Client: How can a small helical binder cover exposed hydrophobic side chains while accommodating the charges and backbone groups around them? That is the problem on this MoaD/ThiS family protein from Nitrososphaerota.

The target is: MRSMHLSEGSDVKQKILVRILGPLKELSEVSALELETSGDESVLDALRKLPEKLRERILEADEVSPDILLLVDGVEVSCLGSPKKIPVREVKEISLVPVVHGG

The starting binder is: QSVEKAFGRIIILLAEGSPGDIKEAVEIYKRVVKEEPEAAAKTFKKYKSMPKMRGYFKQLMKEVKKAQ

The two are predicted to dock like this:
């Protein structure tokens, strides 16, 4: 393998913080985790890297579950576009919020 | 986007759900409505119609009414 130092600008891995809210913490056993991202990965690609139990809850057939509200840098994702089209290199933080279904 | 970020913060606070979190969510809502009334109304109308957001906004309005 060639050294990553030869392409420092383009090969630098970035980290994205994933915040995990409410009962989802029981699956992750943590309230936050970091994912390493690189290149032109999307928000969807990053979510695929979640630990299996959490990922299975968050994603259904490459779509964010209807039971999960996704925030990207504090903004509800529909304001920004599709998770598969949002580059993670522009993202510092994702929040996973369980949907509430009324009272 | 500052209005959208404010509503995102409100959602996080409601999901955390402590009395302090709920109080802060209400305070943010009141500030946004006062400072950016047209943007807040537009964003609220959008979110109220979304299934994923509707429960939180129903909760928010209940808490706002209690604080009056």
């Amino acid at each position: 393998m060639r050294s990553m130092h030869l392409s420092e600008g383009s090969d630098v891995k970035q980290k994205i913080l994933v915040r995990i809210l409410g009962p989802l913490k029981e699956l992750s056993e943590v309230s936050a985790l970091e994912l390493e991202t690189s290149g032109d990965e999307s928000v969807l690609d990053a979510l695929r890297k979640l630990p299996e139990k959490l990922r299975e809850r968050i994603l259904e057939a490459d779509e964010v579950s209807p039971d999960i509200l996704l925030l990207v840098d504090g903004v509800e994702v529909s304001c920004l576009g599709s998770p598969k089209k949002i580059p993670v290199r522009e993202v510092k933080e994702i929040s996973l919020v369980p949907v509430v279904h009324g009272g | 986007q500052s209005v959208e970020k404010a509503f995102g913060r409100i959602i996080i606070l409601l999901a955390e759900g402590s009395p302090g979190d709920i109080k802060e969510a209400v305070e943010i809502y009141k500030r946004v409505v006062k400072e950016e009334p047209e943007a807040a109304a537009k964003t609220f109308k959008k979110y109220k119609s979304m299934p994923k957001m509707r429960g939180y906004f129903k909760q928010l309005m209940k808490e706002v009414k209690k604080a009056q």

Consultant: Every structure and binding verdict here is computed, not measured. Each step mutates the binder's parent sequence, the best design so far.

Client: Take p.Glu4Val, p.Glu16Ile and p.Lys46Gln. In the first helix, Glu4 rests on target Val75 and Cys79, and Glu16 on target Leu21; Lys46 is peripheral. Which binds more strongly, variant or parent?

Consultant: The parent is predicted to. Val4 misses target Cys79 and Ile16 only grazes target Leu21, so these branched side chains may lack reach.

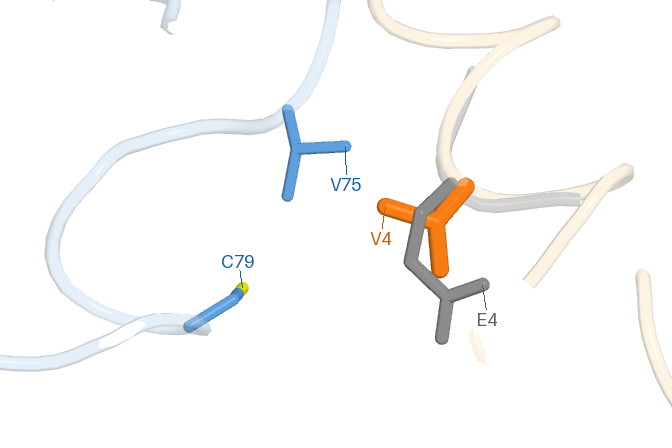
Binder p.Glu4Val beside target Val75 and Cys79, with the old side chain gray, the new orange and target residues blue. Only one of the repeated predictions is pictured each time, with dashes for its possible hydrogen bonds; the discussion ignores those that don't recur across predictions.

Client: Is binding lost with p.Gln1Asn, p.Lys5Asp, p.Met50Leu and p.Lys52Phe? Loop residue Lys52 hydrogen-bonds to the target backbone at Ser65 and Ile68. Lys5 touches target Val75; the others make little contact.

Consultant: Yes, predicted binding falls sharply, and no reliable pose emerges. Phenylalanine's side chain cannot donate those hydrogen bonds, which may contribute.

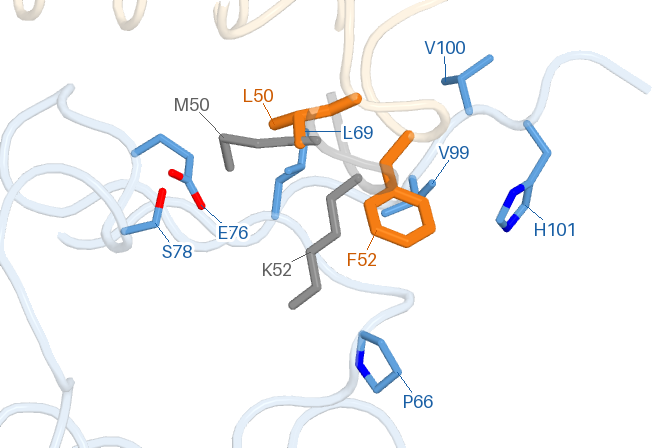
Binder p.Lys52Phe and p.Met50Leu near target Pro66, Leu69, Glu76 and Val99.

Client: Next come p.Arg9Phe, p.Met50Leu, p.Pro51Ser and p.Met53Gln. Met53, in the fourth helix, lies against target Leu69 and Glu76; the rest are marginal. True or false: variant and parent bind about equally?

Consultant: False; the variant is predicted to bind far worse. Gln53 loses target Glu76, and binder Tyr56 loses target Leu69. A polar amide may suit this patch poorly.

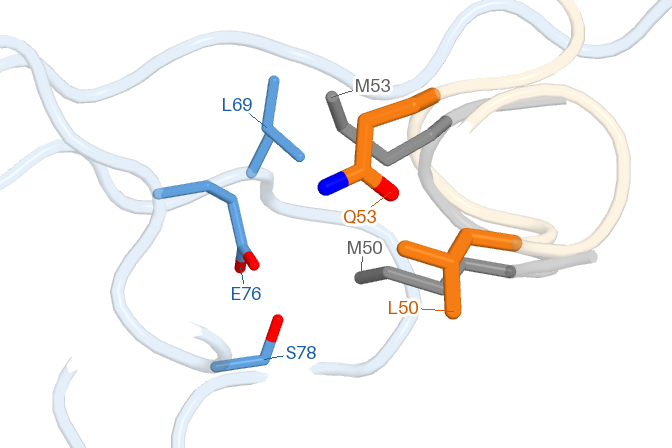
Binder p.Met53Gln and p.Met50Leu with target Leu69, Glu76 and Ser78.

Client: Rank p.Lys5Glu, p.Ile12Val, p.Pro51Arg and p.Lys52Tyr against the parent. Ile12 sits on target Leu71, and Lys52 also nestles among target Pro66, Ile68, Leu69 and Val99.

Consultant: The parent is predicted to be much stronger. Val12 shifts to target Leu21. Tyr52 keeps target Pro66 and Val99 but forms neither backbone hydrogen bond, a plausible cost.

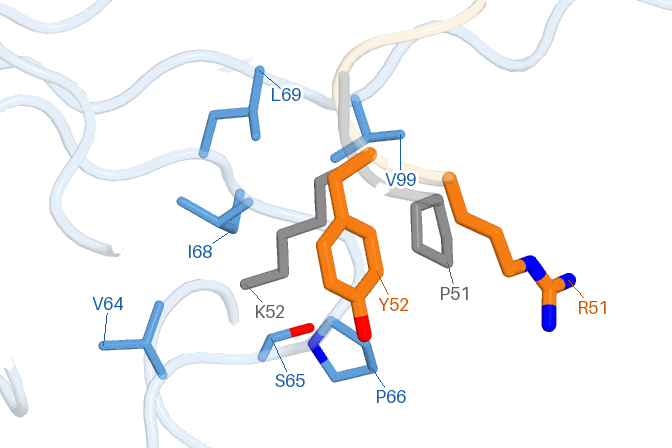
Binder p.Lys52Tyr and p.Pro51Arg near target Ser65, Pro66, Ile68 and Val99.

Client: Do p.Ile12Asn, p.Glu16Pro and p.Lys52Asp cost binding? They replace contacts with target Leu71, Leu21 and the backbone around Ser65, respectively.

Consultant: Yes, heavily in the prediction, which finds no convincing pose. Proline can disrupt the helix, and aspartate cannot donate hydrogen bonds to backbone carbonyls; either could matter.

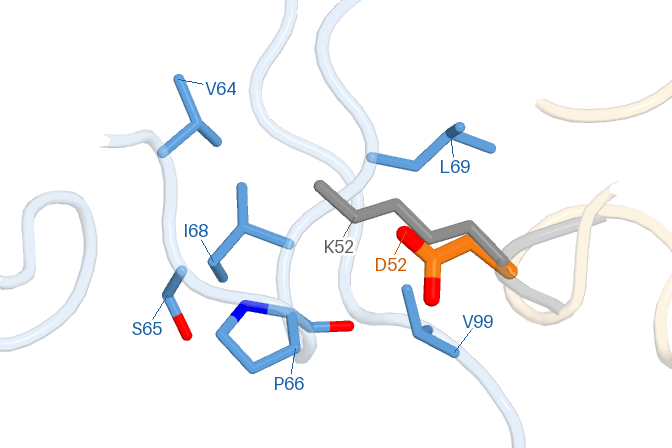
Binder p.Lys52Asp, laid onto the parent's pose, near target Ser65, Pro66 and Ile68.

Client: Suppose p.Lys5Leu, p.Lys46Glu and p.Met53Tyr leave binding about equal. True? Lys5 touches target Val75, Lys46 skims target Ser78 and Cys79, and Met53 covers target Leu69 and Glu76.

Consultant: False; computed binding is far worse. Tyr53 adds a hydrogen bond to target Glu76, but binder Tyr47 loses target Cys79 and binder Lys52 stops packing against target Ile68. The ring may crowd its neighbours.

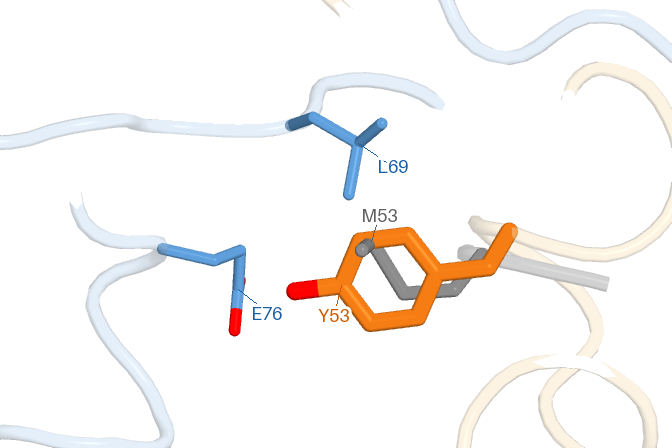
Binder p.Met53Tyr with target Leu69 and Glu76.

Client: How do p.Glu4Leu, p.Ile12Glu and p.Lys58Glu rank? Glu4 meets target Val75 and Cys79, Ile12 meets target Leu71, and Lys58 has no lasting contact.

Consultant: The variant is predicted to be stronger and becomes the parent. Leu4 keeps both contacts with a more hydrophobic side chain. Glu12 lies along target Leu21 and Leu71, forms a salt bridge with target Arg19 and hydrogen-bonds to target Ser95, despite target Glu93's like charge nearby. Binder Glu16 gains a hydrogen bond to target Gly22's backbone. These polar pairings probably help, though no mutation is isolated.

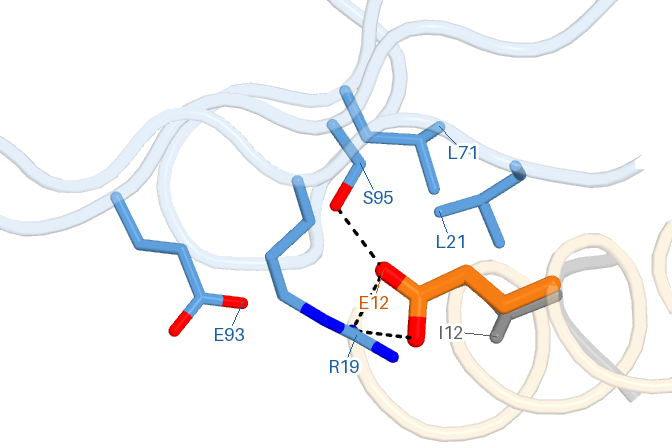
Binder p.Ile12Glu with target Arg19, Leu21, Leu71, Glu93 and Ser95.

Client: Is binding lost with p.Lys5Val, p.Gly8Ala, p.Met53Phe and p.Tyr56Ile? Tyr56, in the fourth helix, contacts target Leu69, Val97, Pro98 and Val100 and hydrogen-bonds to Pro98's backbone. Gly8 grazes target Leu71 and Gly74.

Consultant: Yes, predicted binding drops steeply, with no dependable pose. Isoleucine lacks tyrosine's broad ring and hydroxyl, though Phe53's bulk could also hurt.

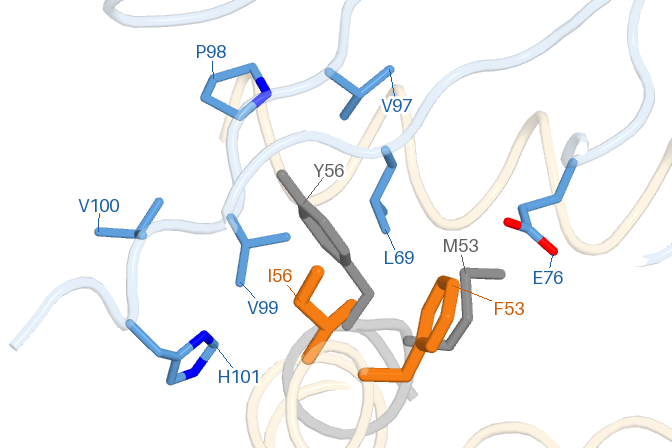
Binder p.Tyr56Ile and p.Met53Phe near target Leu69, Glu76, Val97, Pro98 and Val100.

Client: Now p.Gln1Ser, p.Arg31Gln, p.Met53Leu and p.Phe57Met. Only Met53 holds steady contacts, with target Leu69 and Glu76. True or false: binding stays about equal?

Consultant: False; the variant is predicted to bind better and becomes the parent. Leu53 keeps the same partners, the other three remain off the interface, and binder Tyr47 loses target Glu76. The contacts don't explain the gain.

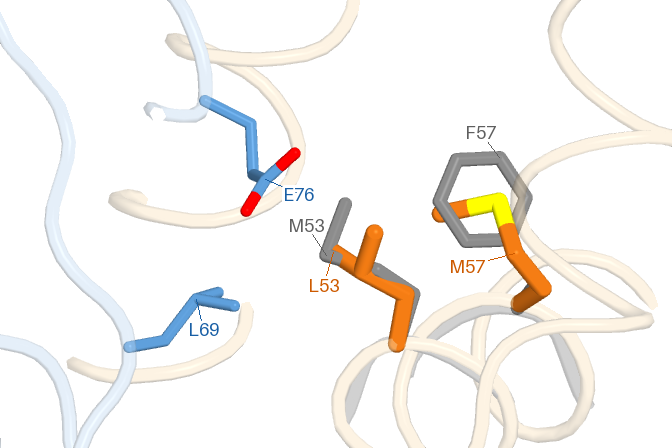
Binder p.Met53Leu and p.Phe57Met with target Leu69 and Glu76.

Client: Rank p.Leu4Ser, p.Arg9Trp, p.Ile11Ser and p.Tyr56Lys. Leu4 covers target Val75 and Cys79, and Arg9 is near target Arg19. Ile11 skims target Leu69 and Val97, which Tyr56 also contacts.

Consultant: The parent is predicted to win by far; the variant has no trustworthy pose. Stripping hydrophobic surface from several positions is the likely cause.

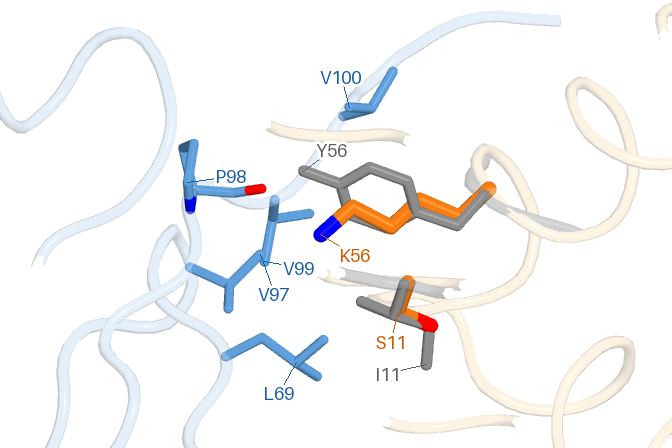
Binder p.Tyr56Lys and p.Ile11Ser, laid onto the parent's pose, near target Leu69, Val97, Pro98 and Val100.

Client: Does binding decline with p.Glu16Leu, p.Lys46Phe and p.Pro51Gly? Glu16 now forms a salt bridge with target Lys25, besides meeting target Leu21 and Gly22. The others are marginal.

Consultant: Yes, predicted binding declines greatly. Leu16 keeps only target Leu21, so losing the polar pairings probably hurts. Gly51 may also loosen the binder's loop.

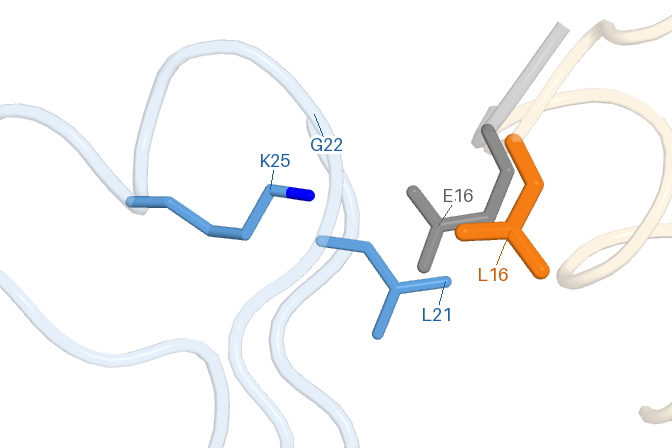
Binder p.Glu16Leu with target Leu21, Gly22 and Lys25.

Client: Try p.Lys5Gln, p.Glu16Arg and p.Pro51Ile. Lys5 touches target Val75, Glu16 pairs with target Lys25, and Pro51 grazes target Val99. About equal binding, true or false?

Consultant: False; the variant is modelled as weaker. Gln5 trades target Val75 for a hydrogen bond to target Asp73's backbone. Arg16 retains just target Leu21, again suggesting that the acid matters.

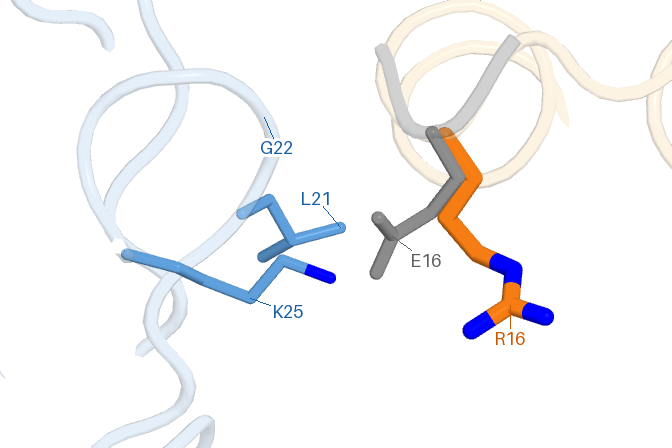
Binder p.Glu16Arg with target Leu21, Gly22 and Lys25.

Client: Which is stronger, the parent or p.Val3Ile, p.Lys23Arg, p.Tyr47Phe and p.Leu53Met? Tyr47, in the third helix, touches target Cys79, and Leu53 touches target Leu69 and Glu76. The others have no stable contact.

Consultant: Neither; the predictions look equivalent, so the parent stays. Phe47 and Met53 keep those contacts. Tyr47's hydroxyl seems dispensable, and leucine alone may not explain the earlier gain.

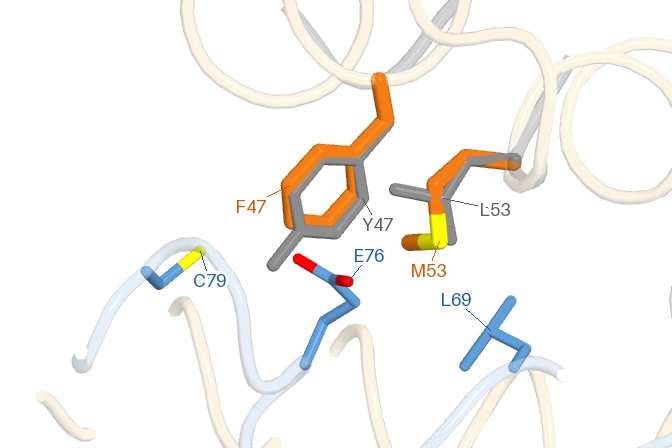
Binder p.Leu53Met and p.Tyr47Phe with target Leu69, Glu76 and Cys79.

Client: Is binding lost with p.Leu4His, p.Ala15His and p.Glu58Gln? Leu4 covers target Val75 and Cys79, Ala15 skims target Leu21, Val97 and Pro98, and Glu58 grazes the target's final glycines.

Consultant: Yes, by a wide predicted margin. His4 keeps its partners and His15 presses against the residues alanine skimmed, but binder Glu16 loses target Leu21 and Gly22. The added bulk may displace the helix.

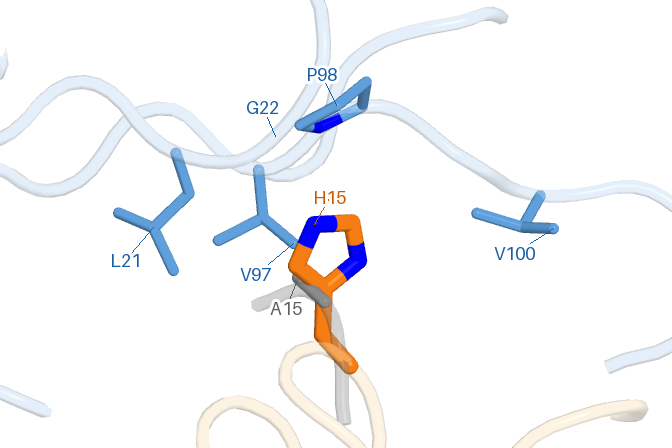
Binder p.Ala15His with target Leu21, Gly22, Val97, Pro98 and Val100.

Client: True or false: p.Leu4Glu, p.Arg9Glu and p.Glu12Trp leave binding about equal? Leu4 covers target Val75 and Cys79, while Arg9 sits near target Arg19, Glu12's salt-bridge partner.

Consultant: False; predicted binding is far worse. Glu9 pairs with target Arg19 and Trp12 spreads over target Arg19, Ile20, Leu21, Ser95 and Val97. Yet position 12's polar bonds vanish, Glu4 loses target Cys79, and binder Glu16 loses target Gly22. The new contacts apparently cannot compensate.

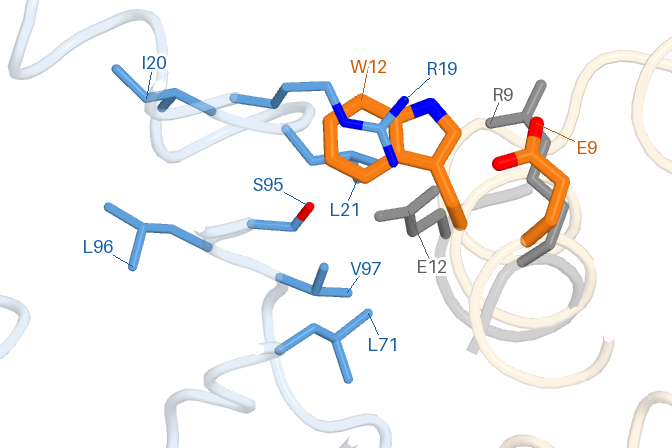
Binder p.Glu12Trp and p.Arg9Glu near target Arg19, Leu21, Ser95 and Val97.

Client: Rank p.Lys5Tyr, p.Ile11Trp and p.Lys52His against the parent. Lys5 touches target Val75, Ile11 skims target Leu69 and Val97, and Lys52 bonds to the target backbone.

Consultant: The parent is predicted to be stronger. Tyr5 moves to target Gly74 and Trp11 meets target Leu69. His52 hydrogen-bonds to target Glu76 instead, probably a poor exchange for the backbone bonds.

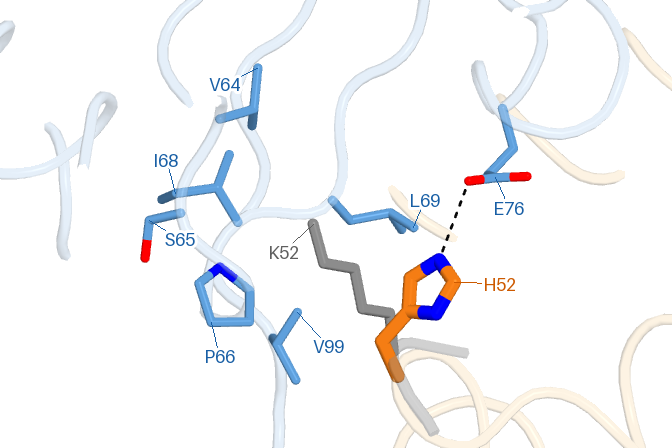
Binder p.Lys52His near target Ser65, Ile68, Glu76 and Val99.

Client: Which design is best overall?

Consultant: The current parent, carrying p.Gln1Ser, p.Glu4Leu, p.Ile12Glu, p.Arg31Gln, p.Met53Leu, p.Phe57Met and p.Lys58Glu. It is predicted to bind far better than the start, with a confidently modelled interface.

Its sequence is: SSVLKAFGRIIELLAEGSPGDIKEAVEIYKQVVKEEPEAAAKTFKKYKSMPKLRGYMEQLMKEVKKAQ

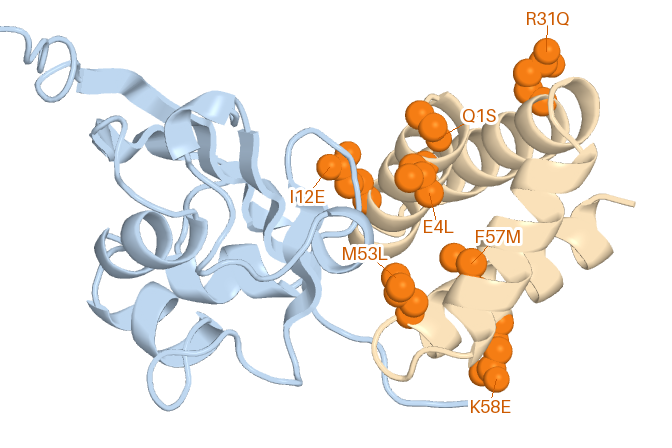
The final complex, target pale blue and binder pale orange, with side chains that differ from the start as orange spheres.

Client: What does this target want from a binder?

Consultant: The predictions favor hydrophobic packing bordered by well-placed polar groups, though mutations always come in sets, so each preference is an inference. On the binder's first helix, they favor Leu4 over target Val75 and Cys79, Lys5 on target Val75, and glutamates at 12 and 16 that flank target Leu21 and pair with target Arg19 and Lys25.

Elsewhere they favor an aromatic ring at 47 against target Cys79, Lys52 bonding to the target backbone at Ser65 and Ile68, leucine or methionine at 53 on target Leu69, and Tyr56 across target Leu69, Val97, Pro98 and Val100. They disfavor replacing Lys52 or Tyr56, removing either of those glutamates, putting polar side chains at 4, and adding rings at 15 or 53.